Target, SUKH superfamily protein from Bacillales: MKLWEEELDEYYQGEIDLQSLENLQKELKVELPNFYIQLLKKRNGFYLKKKYYPTNTPNSWANNSVHVDFLYGIGEAPGLLDNLYLRKEWGIRSKKLLIISADAPMFICLDYRRKKNPSVIFIDVEQNQEIQLAKDFEEFVEGLVDYIEEEQLNLDDAELSVQEIIEYY
Starting design, a minibinder: SLEEEQARLQSQIAQGQATLAQIEKDRRRDQRYFQPSMGLMQLARRAADGLAVLERALAAVERELAQ

A model of the two together, with the target as the first chain:
């Protein structure tokens, strides 16, 4: 399964070049993980096909996962430079937290606060919650899954659940 | 009969999968316009959980029919 949705380009920022990467890293005062740079060379910003990350910590998305719809590319509106706006707007005080995906008030960040090769964390600024998802960005990408069952229904409840959405949506 | 159950599950799964795809399309639209997407994500997740159960039930019925 390919990592990104090929036909959805709302987050695509055009092909990266060395100057735009250097300018972004200078402006945000970070060095992006090499694995992230290699992905962005293939596609600079994208919706994810695998949009769930498992966790044992209940959160606003679910009891057993967080949701991640896209990864920012090098650029702005939408892109990694949106960190300058988003951190201020949502009260994320550390410049060592780099937002790589956003569904405010919830964010996925690279966490440079403790180490040079950043871990990946989930933040909910309204619930004042942080969850470490992965020790680095490569582990984060490799840990994404396309589906995770939160509640195992019995057959009768499953049939009603599916029929309900068919009828009302 | 098992054949009737198979047909019913196949129909429910096909319709549920189509509805889920529409929910995901609408959720992406809402994100693009900065609308909250959590309600639609939760609806999609509930649908996906239900479909997973139906798919397992269908597989069981198909194993019975193959005997």
């Amino acid at each position: 399964m390919k990592l990104w949705e090929e036909e959805l380009d709302e987050y695509y920022q055009g092909e990266i070049d060395l100057q735009s990467l250097e300018n972004l890293q200078k402006e945000l005062k970070v060095e992006l993980p090499n694995f992230y740079i290699q992905l962005l060379k293939k596609r600079n910003g994208f919706y994810l096909k695998k949009k769930y990350y498992p966790t044992n910590t209940p959160n606003s998305w679910a009891n057993n996962s967080v949701h991640v719809d896209f990864l920012y590319g090098i650029g702005e509106a939408p892109g990694l430079l949106d960190n300058l706006y988003l951190r201020k707007e949502w009260g994320i005080r550390s410049k060592k937290l780099l937002i790589i995906s956003a569904d405010a008030p919830m964010f996925i960040c690279l966490d440079y606060r403790r180490k040079k090769n950043p871990s990946v964390i989930f933040i909910d600024v309204e619930q004042n919650q942080e969850i470490q998802l992965a020790k680095d960005f490569e582990e984060f990408v490799e840990g994404l899954v396309d589906y995770i069952e939160e509640e195992q229904l019995n057959l009768d409840d499953a049939e009603l659940s599916v029929q309900e959405i068919i009828e009302y949506y | 009969s098992l054949e009737e159950e198979q047909a019913r599950l196949q129909s429910q799964i096909a319709q549920g999968q189509a509805t889920l795809a529409q929910i995901e399309k609408d959720r992406r639209r809402d994100q693009r316009y900065f609308q909250p997407s959590m309600g639609l994500m939760q609806l999609a997740r509930r649908a996906a959980d239900g479909l997973a159960v139906l798919e397992r039930a269908l597989a069981a019925v198909e194993r019975e029919l193959a005997q």

Every structure, contact and outcome described here is a model's prediction, and none has been tested by experiment.

## Trial 1: M41V + R56F

The parent sequence, meaning the best design so far, is here the starting design. The first candidate changes two residues of the binder's helix 2. M41 rests against the target's W61 and H67, while R56 forms a salt bridge with the target's E149.

With M41V + R56F, the binder is predicted to hold the target much less firmly. The model settles on no trustworthy placement for this candidate, so its new contacts cannot be described. One likely factor is charge: phenylalanine cannot pair with E149 as arginine does. The parent sequence stays unchanged.

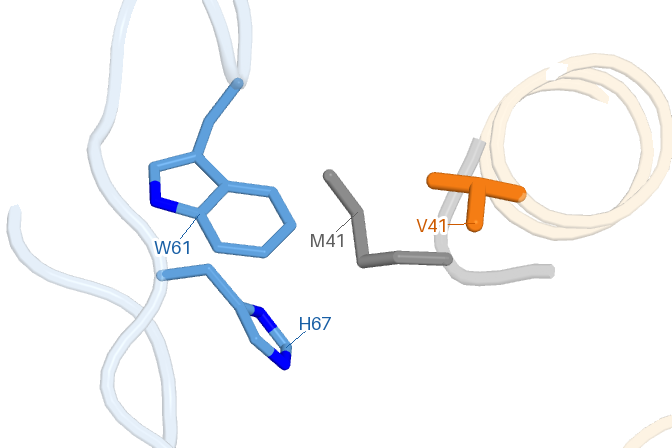
Close-up of M41V laid onto the earlier design's pose, with the old side chain gray, the new one orange and the target's W61 and H67 blue. Here and below, any dashes link polar atoms that lie close in one sampled model; the text goes by what most predictions agree on, which may be fewer bonds.

## Trial 2: A47E + L54K

Both mutations again fall in helix 2. A47 sits against the target's I165, and L54 lies against A158, E159 and V162 of the target.

A47E + L54K, compared with the parent sequence, is predicted to reduce affinity for the target greatly. Here too the model gives no reliable pose. The likely problem is that both mutations bring charge to places where the binder's nonpolar side chains meet nonpolar target residues. The starting design remains the parent sequence.

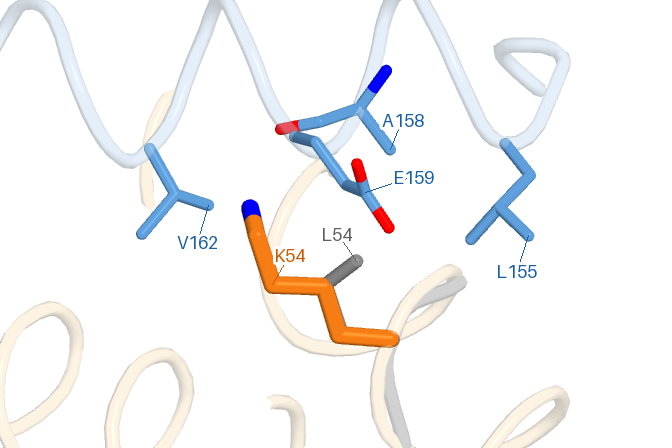
Close-up of L54K laid onto the earlier design's pose, with the target's L155, A158, E159 and V162.

## Trial 3: L9M + R45F

L9, in helix 1, makes only slight contact with the target's E159. R45, in helix 2, does more: it hydrogen-bonds to N64, S65 and the backbone of I148, and forms a salt bridge with E150, all on the target.

Given L9M + R45F, the candidate is expected to fall far short of the parent sequence in binding the target. F45 now lies against W61 and H67, M9 has no lasting contact, and the whole pose shifts. R27 loses its contacts with H67, and E24 its salt bridge with K51. Aromatic contact probably does not make up for the lost charge pairing with E150. The parent sequence is kept.

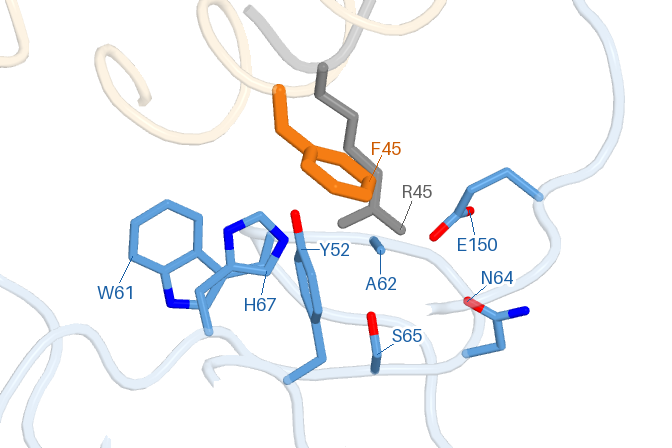
Close-up of R45F, with the target's Y52, W61, A62, N64, S65, H67 and E150.

## Trial 4: A48I + G50Y

These helix 2 positions both hold very small residues. A48 touches the target's Y147 and hydrogen-bonds to it through its own backbone. G50 lies close to L153, A158 and V162 but makes little contact with them.

With A48I + G50Y, the binder is predicted to hold the target much less firmly. No dependable pose emerges, so the new contacts are unknown. Crowding is a reasonable inference, since both replacements are much bulkier and sit close to the target. The parent sequence does not change.

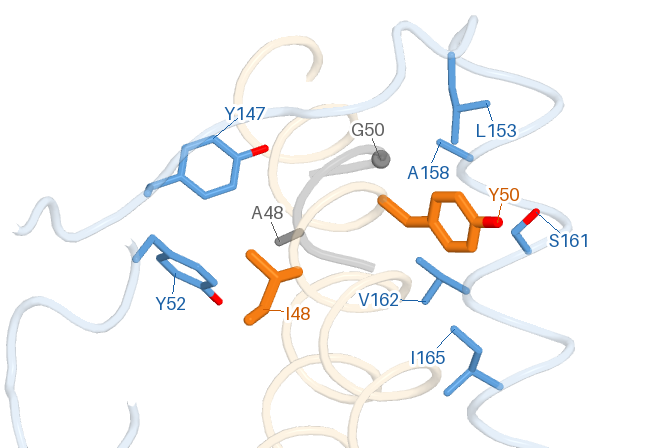
Close-up of G50Y and A48I, with the target's Y52, Y147, L153, A158, S161, V162 and I165.

## Trial 5: M41L + L54H

This candidate returns to two positions already seen. In the parent sequence, M41 touches the target's W61 and H67, and L54 touches A158, E159 and V162.

M41L + L54H, compared with the parent sequence, is predicted to reduce affinity for the target by a wide margin. The model again offers no pose worth reading in detail. Histidine is more polar than leucine, which may suit it poorly to a site beside A158 and V162, but the pair cannot be separated. The starting design is still the parent sequence.

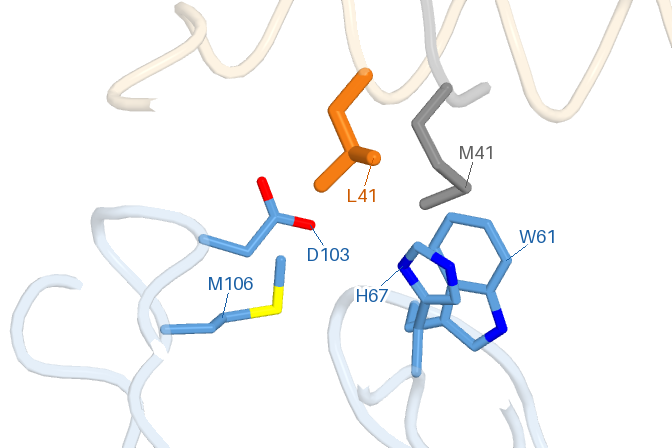
Close-up of M41L, with the target's W61, H67, D103 and M106.

## Trial 6: Q12N + T19E

Attention moves to helix 1. Q12 sits against the target's E159, and T19 against I165 and Y169.

Given Q12N + T19E, the candidate is expected to fall far short of the parent sequence in binding the target. Its pose is too uncertain to list contacts. A likely contributor is E19, which places a negative charge where threonine had met the nonpolar I165. The parent sequence stands.

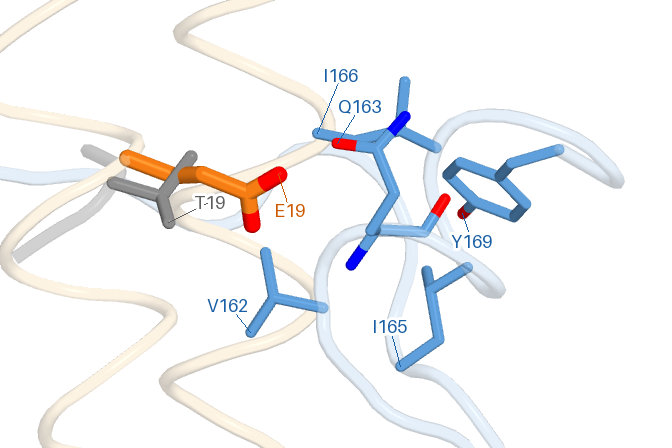
Close-up of T19E, with the target's V162, Q163, I165, I166 and Y169.

## Trial 7: Q12L + M41A

Both positions have been changed before, though to other residues. Q12 lies against the target's E159, and M41 against W61 and H67.

With Q12L + M41A, the binder is predicted to hold the target more firmly. L12 keeps its contact with E159 and adds V162, while A41 still touches W61 but no longer H67. Elsewhere, T19 reaches I166 and Q31 hydrogen-bonds to Y47. Leucine probably suits position 12 because it offers V162 a nonpolar partner, though the two mutations were not tried apart. This candidate becomes the parent sequence.

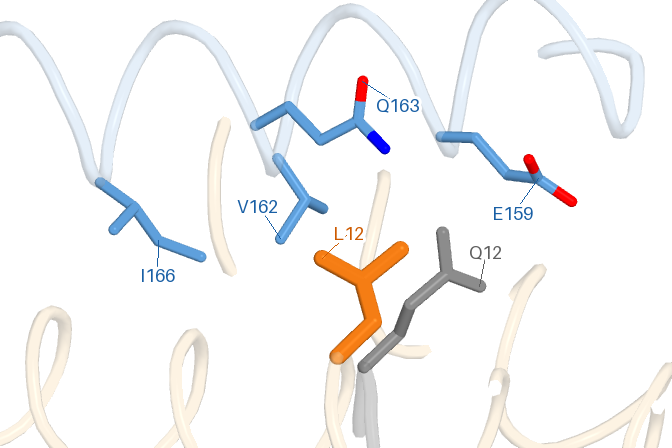
Close-up of Q12L, with the target's E159, V162, Q163 and I166.

## Trial 8: A41S + G50A

Two small helix 2 residues change slightly. In the new parent sequence, A41 touches the target's W61, and G50 lies near L153, A158 and V162 with little real contact.

A41S + G50A, compared with the parent sequence, is predicted to enhance affinity for the target. S41 hydrogen-bonds to the target's D103, and A50 now rests against A158. S37 and M38 each gain a backbone-to-backbone hydrogen bond with A104, and P36 meets W90, while Q31 gives up contacts with Y47 and D69. The polar link from S41 to D103 is a plausible contributor, but the credit cannot be divided. Both mutations are carried forward.

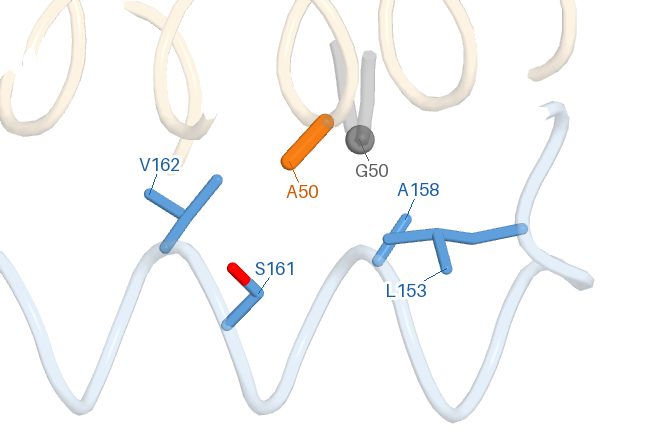
Close-up of G50A, with the target's L153, A158, S161 and V162.

## Trial 9: I23M + R27N

Both residues belong to helix 1. I23 sits against the target's Y169, and R27 forms a salt bridge with D69.

Given I23M + R27N, the candidate is expected to fall far short of the parent sequence in binding the target. M23 keeps Y169 and adds I165, so its own contacts do not suffer. N27 only grazes H67 and D103. The likelier weakness is the lost salt bridge, because asparagine carries no charge to pair with D69. The parent sequence from Trial 8 is retained.

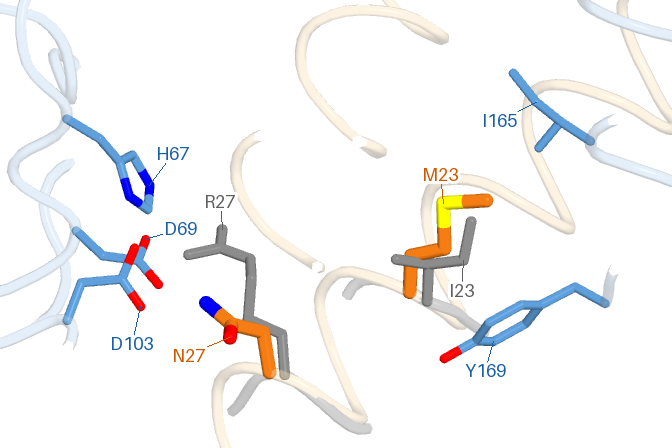
Close-up of I23M and R27N, with the target's H67, D69, D103, I165 and Y169.

## Trial 10: L12Q + F34I

One mutation restores the original residue at position 12. L12 now lies against the target's E159, V162 and Q163. F34, in the loop between the helices, touches P78, D82, Y85 and L86.

With L12Q + F34I, the binder is predicted to hold the target much less firmly. Q12 retains only E159, and I34 only L86. M38 also loses its backbone hydrogen bond with A104. A polar glutamine is probably a poorer partner for V162 than leucine, although F34I changes at the same time. The parent sequence is unchanged.

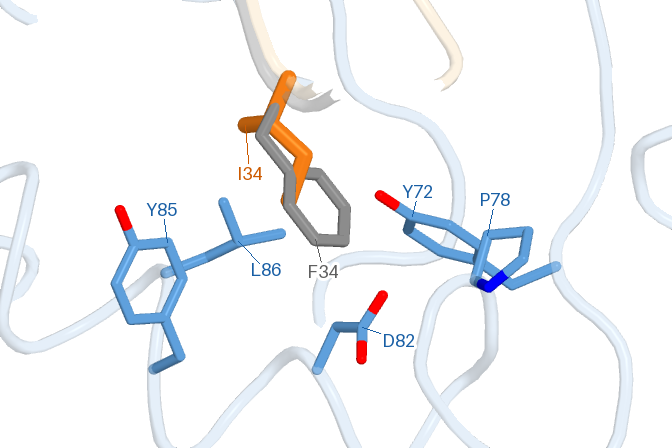
Close-up of F34I, with the target's Y72, P78, D82, Y85 and L86.

## Trial 11: S41H + A52L

Both mutations enlarge a helix 2 side chain. S41 hydrogen-bonds to the target's D103, while A52 makes slight contact with Y147.

S41H + A52L, compared with the parent sequence, is predicted to reduce affinity for the target. H41 covers W61 and H67 but gives up the hydrogen bond to D103, and L52 lies against Y147 and E149. Meanwhile P36 loses W90, and S37 its backbone link to A104. The larger side chains may gain local contact at the expense of the loop's fit, but this is only an inference. The candidate is set aside.

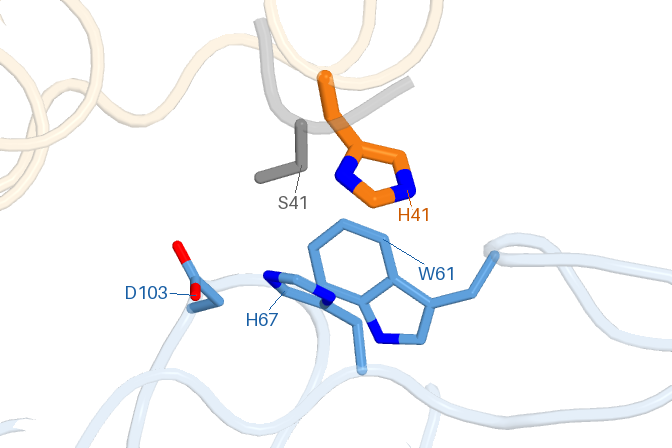
Close-up of S41H, with the target's W61, H67 and D103.

## Trial 12: A47L + D49H

A47 touches the target's I165. D49 hydrogen-bonds to Y147 and lies against E149, with its negative charge close to that of E150.

Given A47L + D49H, the candidate is expected to surpass the parent sequence in binding the target. L47 reaches both V162 and I165. H49 rests against E150 and L153, and its side chain hydrogen-bonds to the backbone of E151. Q15 and T19 lose some contact with I166 and I165. Removing a negative charge beside the target's acidic E149, E150 and E151 probably helps, as may the larger nonpolar surface at 47. This candidate is the new parent sequence.

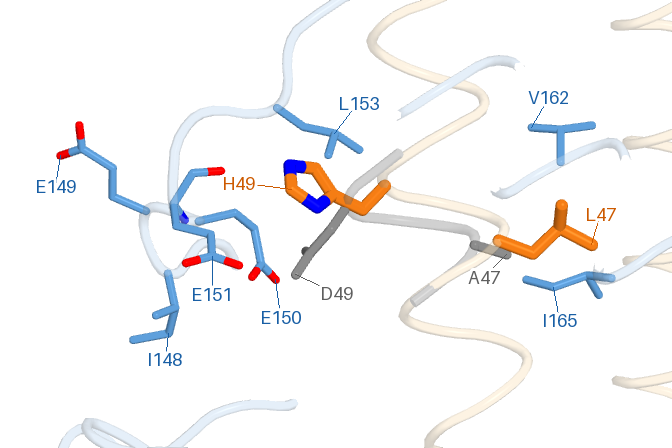
Close-up of D49H and A47L, with the target's I148, E149, E150, E151, L153, V162 and I165.

## Trial 13: Q35N + P36R

Both positions lie in the loop. Q35 grazes the target's A104, and P36 sits against W90.

With Q35N + P36R, the binder is predicted to hold the target about as firmly. N35 makes only light contact with W90 and A104, while R36 exchanges the contact with W90 for a salt bridge with E126. That exchange may roughly balance. As there is no predicted gain, the parent sequence from Trial 12 is kept.

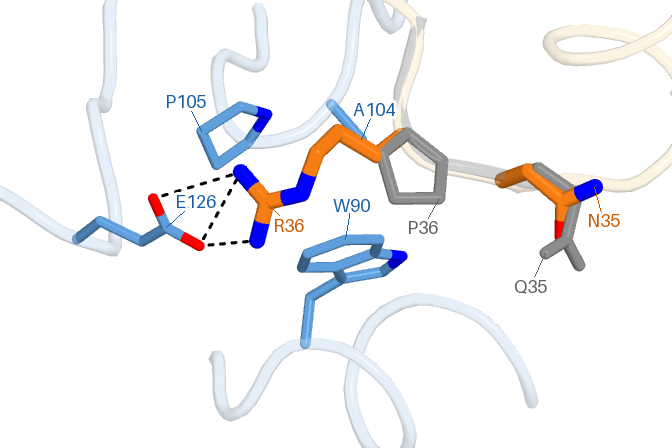
Close-up of P36R and Q35N, with the target's W90, A104, P105 and E126.

## Trial 14: Q22G + L54W

Q22, in helix 1, sits against the target's Y169. L54, in helix 2, touches A158, E159 and V162.

Q22G + L54W, compared with the parent sequence, is predicted to reduce affinity for the target greatly. W54 touches the same three residues as leucine did, and G22 keeps a hydrogen bond to Y169 through its backbone. L12, however, loses V162 and Q163. The bulk of tryptophan may disturb its neighbors, but the contacts alone do not account for so large a drop. The parent sequence remains.

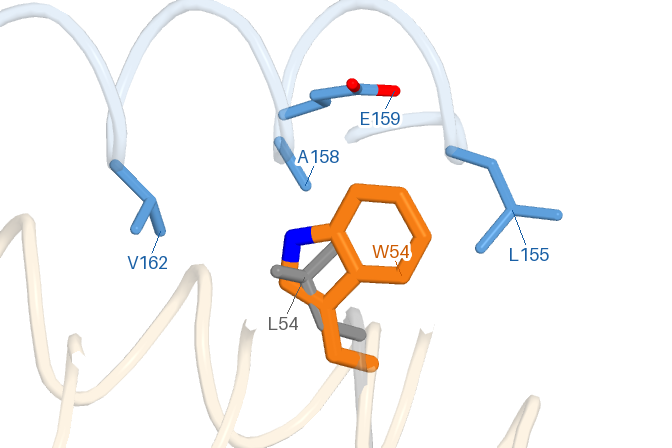
Close-up of L54W, with the target's L155, A158, E159 and V162.

## Trial 15: R28K + L51I

These are conservative mutations. R28, in helix 1, lies against the target's Y47, and L51, in helix 2, against V162.

Given R28K + L51I, the candidate is expected to fall far short of the parent sequence in binding the target. K28 still meets Y47, but I51 only skims V162. M38 loses its backbone hydrogen bonds with D103 and A104. The change of side-chain shape at 51 may matter, though the listed contacts do not show how it would disturb M38. The mutations are not carried forward.

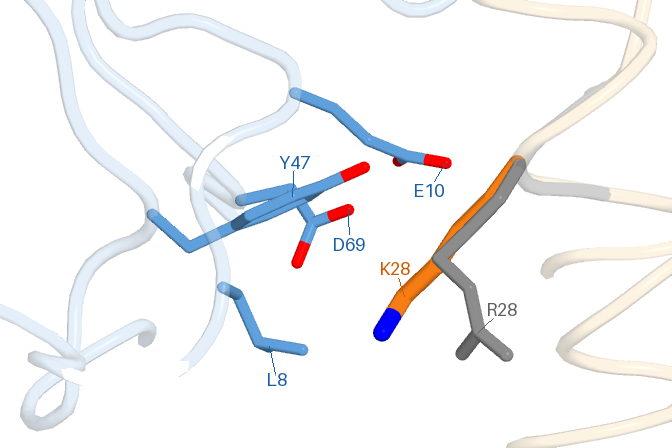
Close-up of R28K, with the target's L8, E10, Y47 and D69.

## Trial 16: Q22H + Q35H

Two glutamines become histidines. Q22 rests against the target's Y169, and Q35 has slight contact with A104.

With Q22H + Q35H, the binder is predicted to hold the target much less firmly. H22 has weaker contact with Y169, and H35 grazes Y85 instead of A104. R32 loses its hydrogen bond to the backbone of E10, and M38 its contact with D103. These changes look modest beside the predicted drop and do not fully explain it. The parent sequence is retained.

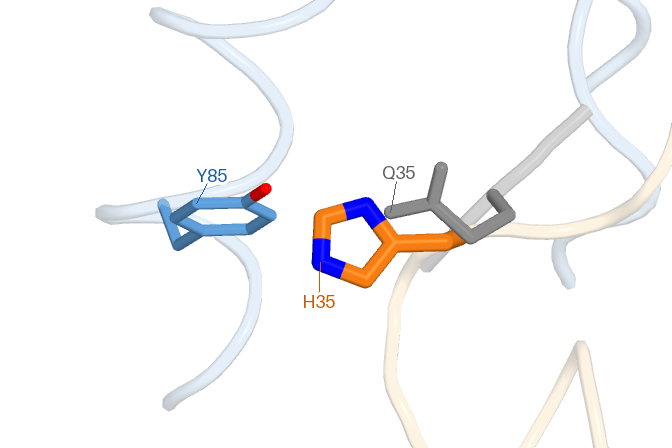
Close-up of Q35H, with the target's Y85.

## Trial 17: R27A + R28N

Two neighboring arginines of helix 1 change together. R27 forms a salt bridge with the target's D69, and R28 lies against Y47.

R27A + R28N, compared with the parent sequence, is predicted to reduce affinity for the target by a wide margin. Neither A27 nor N28 keeps a stable contact. Nearby, Q31 loses its hydrogen bond to D103, and R32 its bond to the backbone of E10. Both replacements are shorter and uncharged, so the loss of the D69 pairing is a likely cause. The parent sequence does not change.

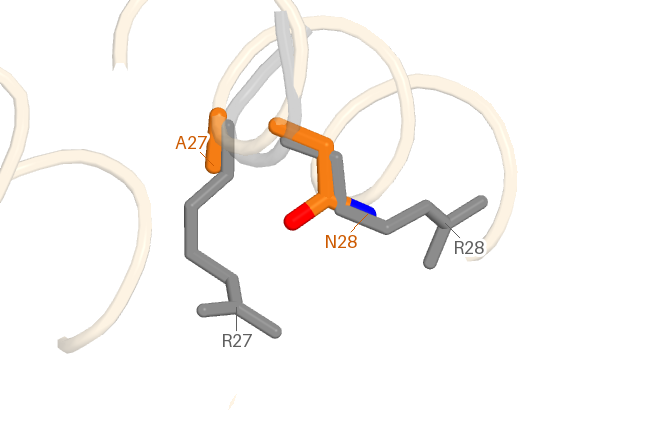
Close-up of R28N and R27A, with the old binder laid onto the new pose and no target residue close enough to be drawn.

## Trial 18: F34G + A50G

F34, in the loop, touches the target's P78, D82, Y85 and L86. A50, in helix 2, rests against A158, and its mutation restores the original glycine.

Given F34G + A50G, the candidate is expected to equal the parent sequence, more or less, in binding the target. G34 gives up all four side-chain contacts but hydrogen-bonds to W90 through its backbone. G50 returns to light contact with L153, A158 and V162. Q31 gains F70 and a hydrogen bond to the backbone of A102, which may offset part of the loss. The parent sequence is kept.

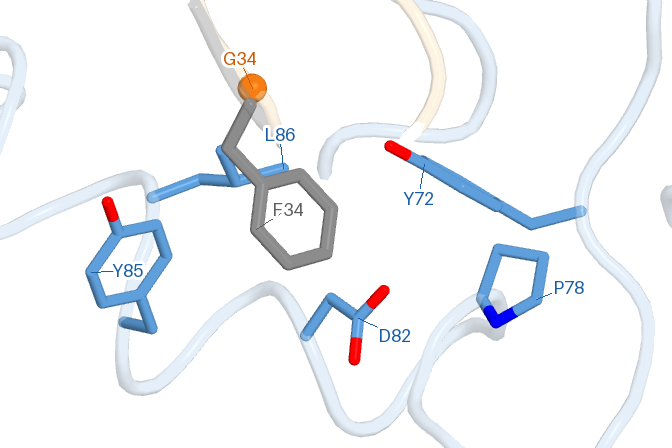
Close-up of F34G, with the target's Y72, P78, D82, Y85 and L86.

## Trial 19: M38A + H49L

M38, at the start of helix 2, touches the target's D103 and M106 and forms backbone hydrogen bonds with D103 and A104. H49 lies against E150 and L153 and hydrogen-bonds to the backbone of E151.

With M38A + H49L, the binder is predicted to hold the target about as firmly. A38 loses M106 but keeps its contact with D103 and the backbone bond with A104. L49 keeps only E150. The surviving backbone bond may explain why the shorter side chain at 38 is tolerated. The parent sequence from Trial 12 stands.

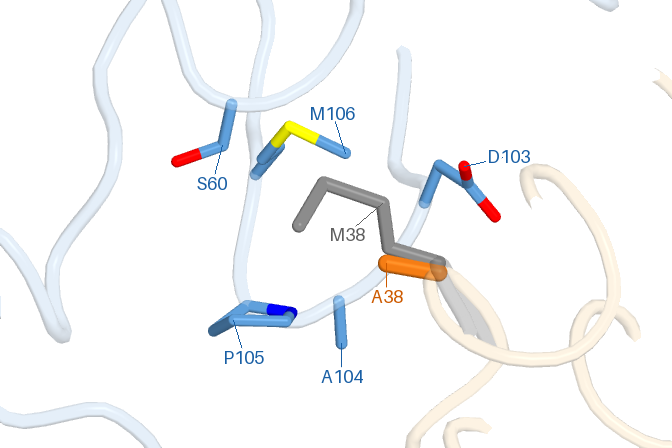
Close-up of M38A, with the target's S60, D103, A104, P105 and M106.

## The final design

The overall best is the candidate from Trial 12. It differs from the starting design by Q12L, M41S, A47L, D49H and G50A, and is predicted to bind the target far more strongly.

Final design: SLEEEQARLQSLIAQGQATLAQIEKDRRRDQRYFQPSMGLSQLARRLAHALAVLERALAAVERELAQ

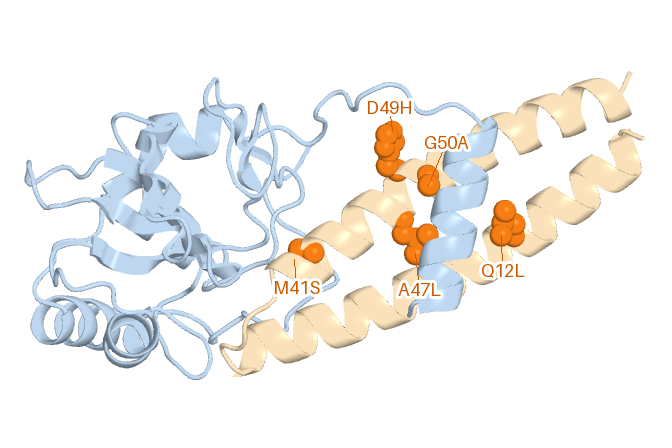
The whole final complex, with the target pale blue, the binder pale orange and the side chains that differ from the start shown as orange spheres.

## What this target wants from a binder

The predictions favor a nonpolar strip facing the target's A158, V162 and I165. Leucine is the preferred residue at 12, 47 and 54. Polar or charged replacements there, and tryptophan at 54, all appear in candidates predicted to be far weaker, though always alongside a second mutation.

Around this strip, the predictions favor positive charge opposite the target's acids. R27 pairs with D69 and R45 with E150, and R28 lies beside Y47. Every candidate that replaces one of these arginines is predicted to be much weaker, again never through a single mutation. Near E149, E150 and E151, position 49 seems better without a negative charge: histidine arrives with a predicted gain, and leucine later does about as well.

Small residues suit two positions in helix 2. Alanine and then serine at 41 accompany predicted gains, whereas histidine, valine and leucine accompany losses. At 50, glycine and alanine both appear acceptable, while tyrosine appears in a much weaker candidate.

The loop looks more forgiving. Q35N with P36R, and F34G with A50G, are predicted to change little, as is M38A with H49L at the start of helix 2. That tolerance has limits, since Q35H and F34I both occur in much weaker pairs, where the partner mutation may be to blame. The safest reading is to keep the leucines and arginines, keep 41 and 50 small, keep acidic residues away from the target's acidic stretch, and look for further variation in the loop.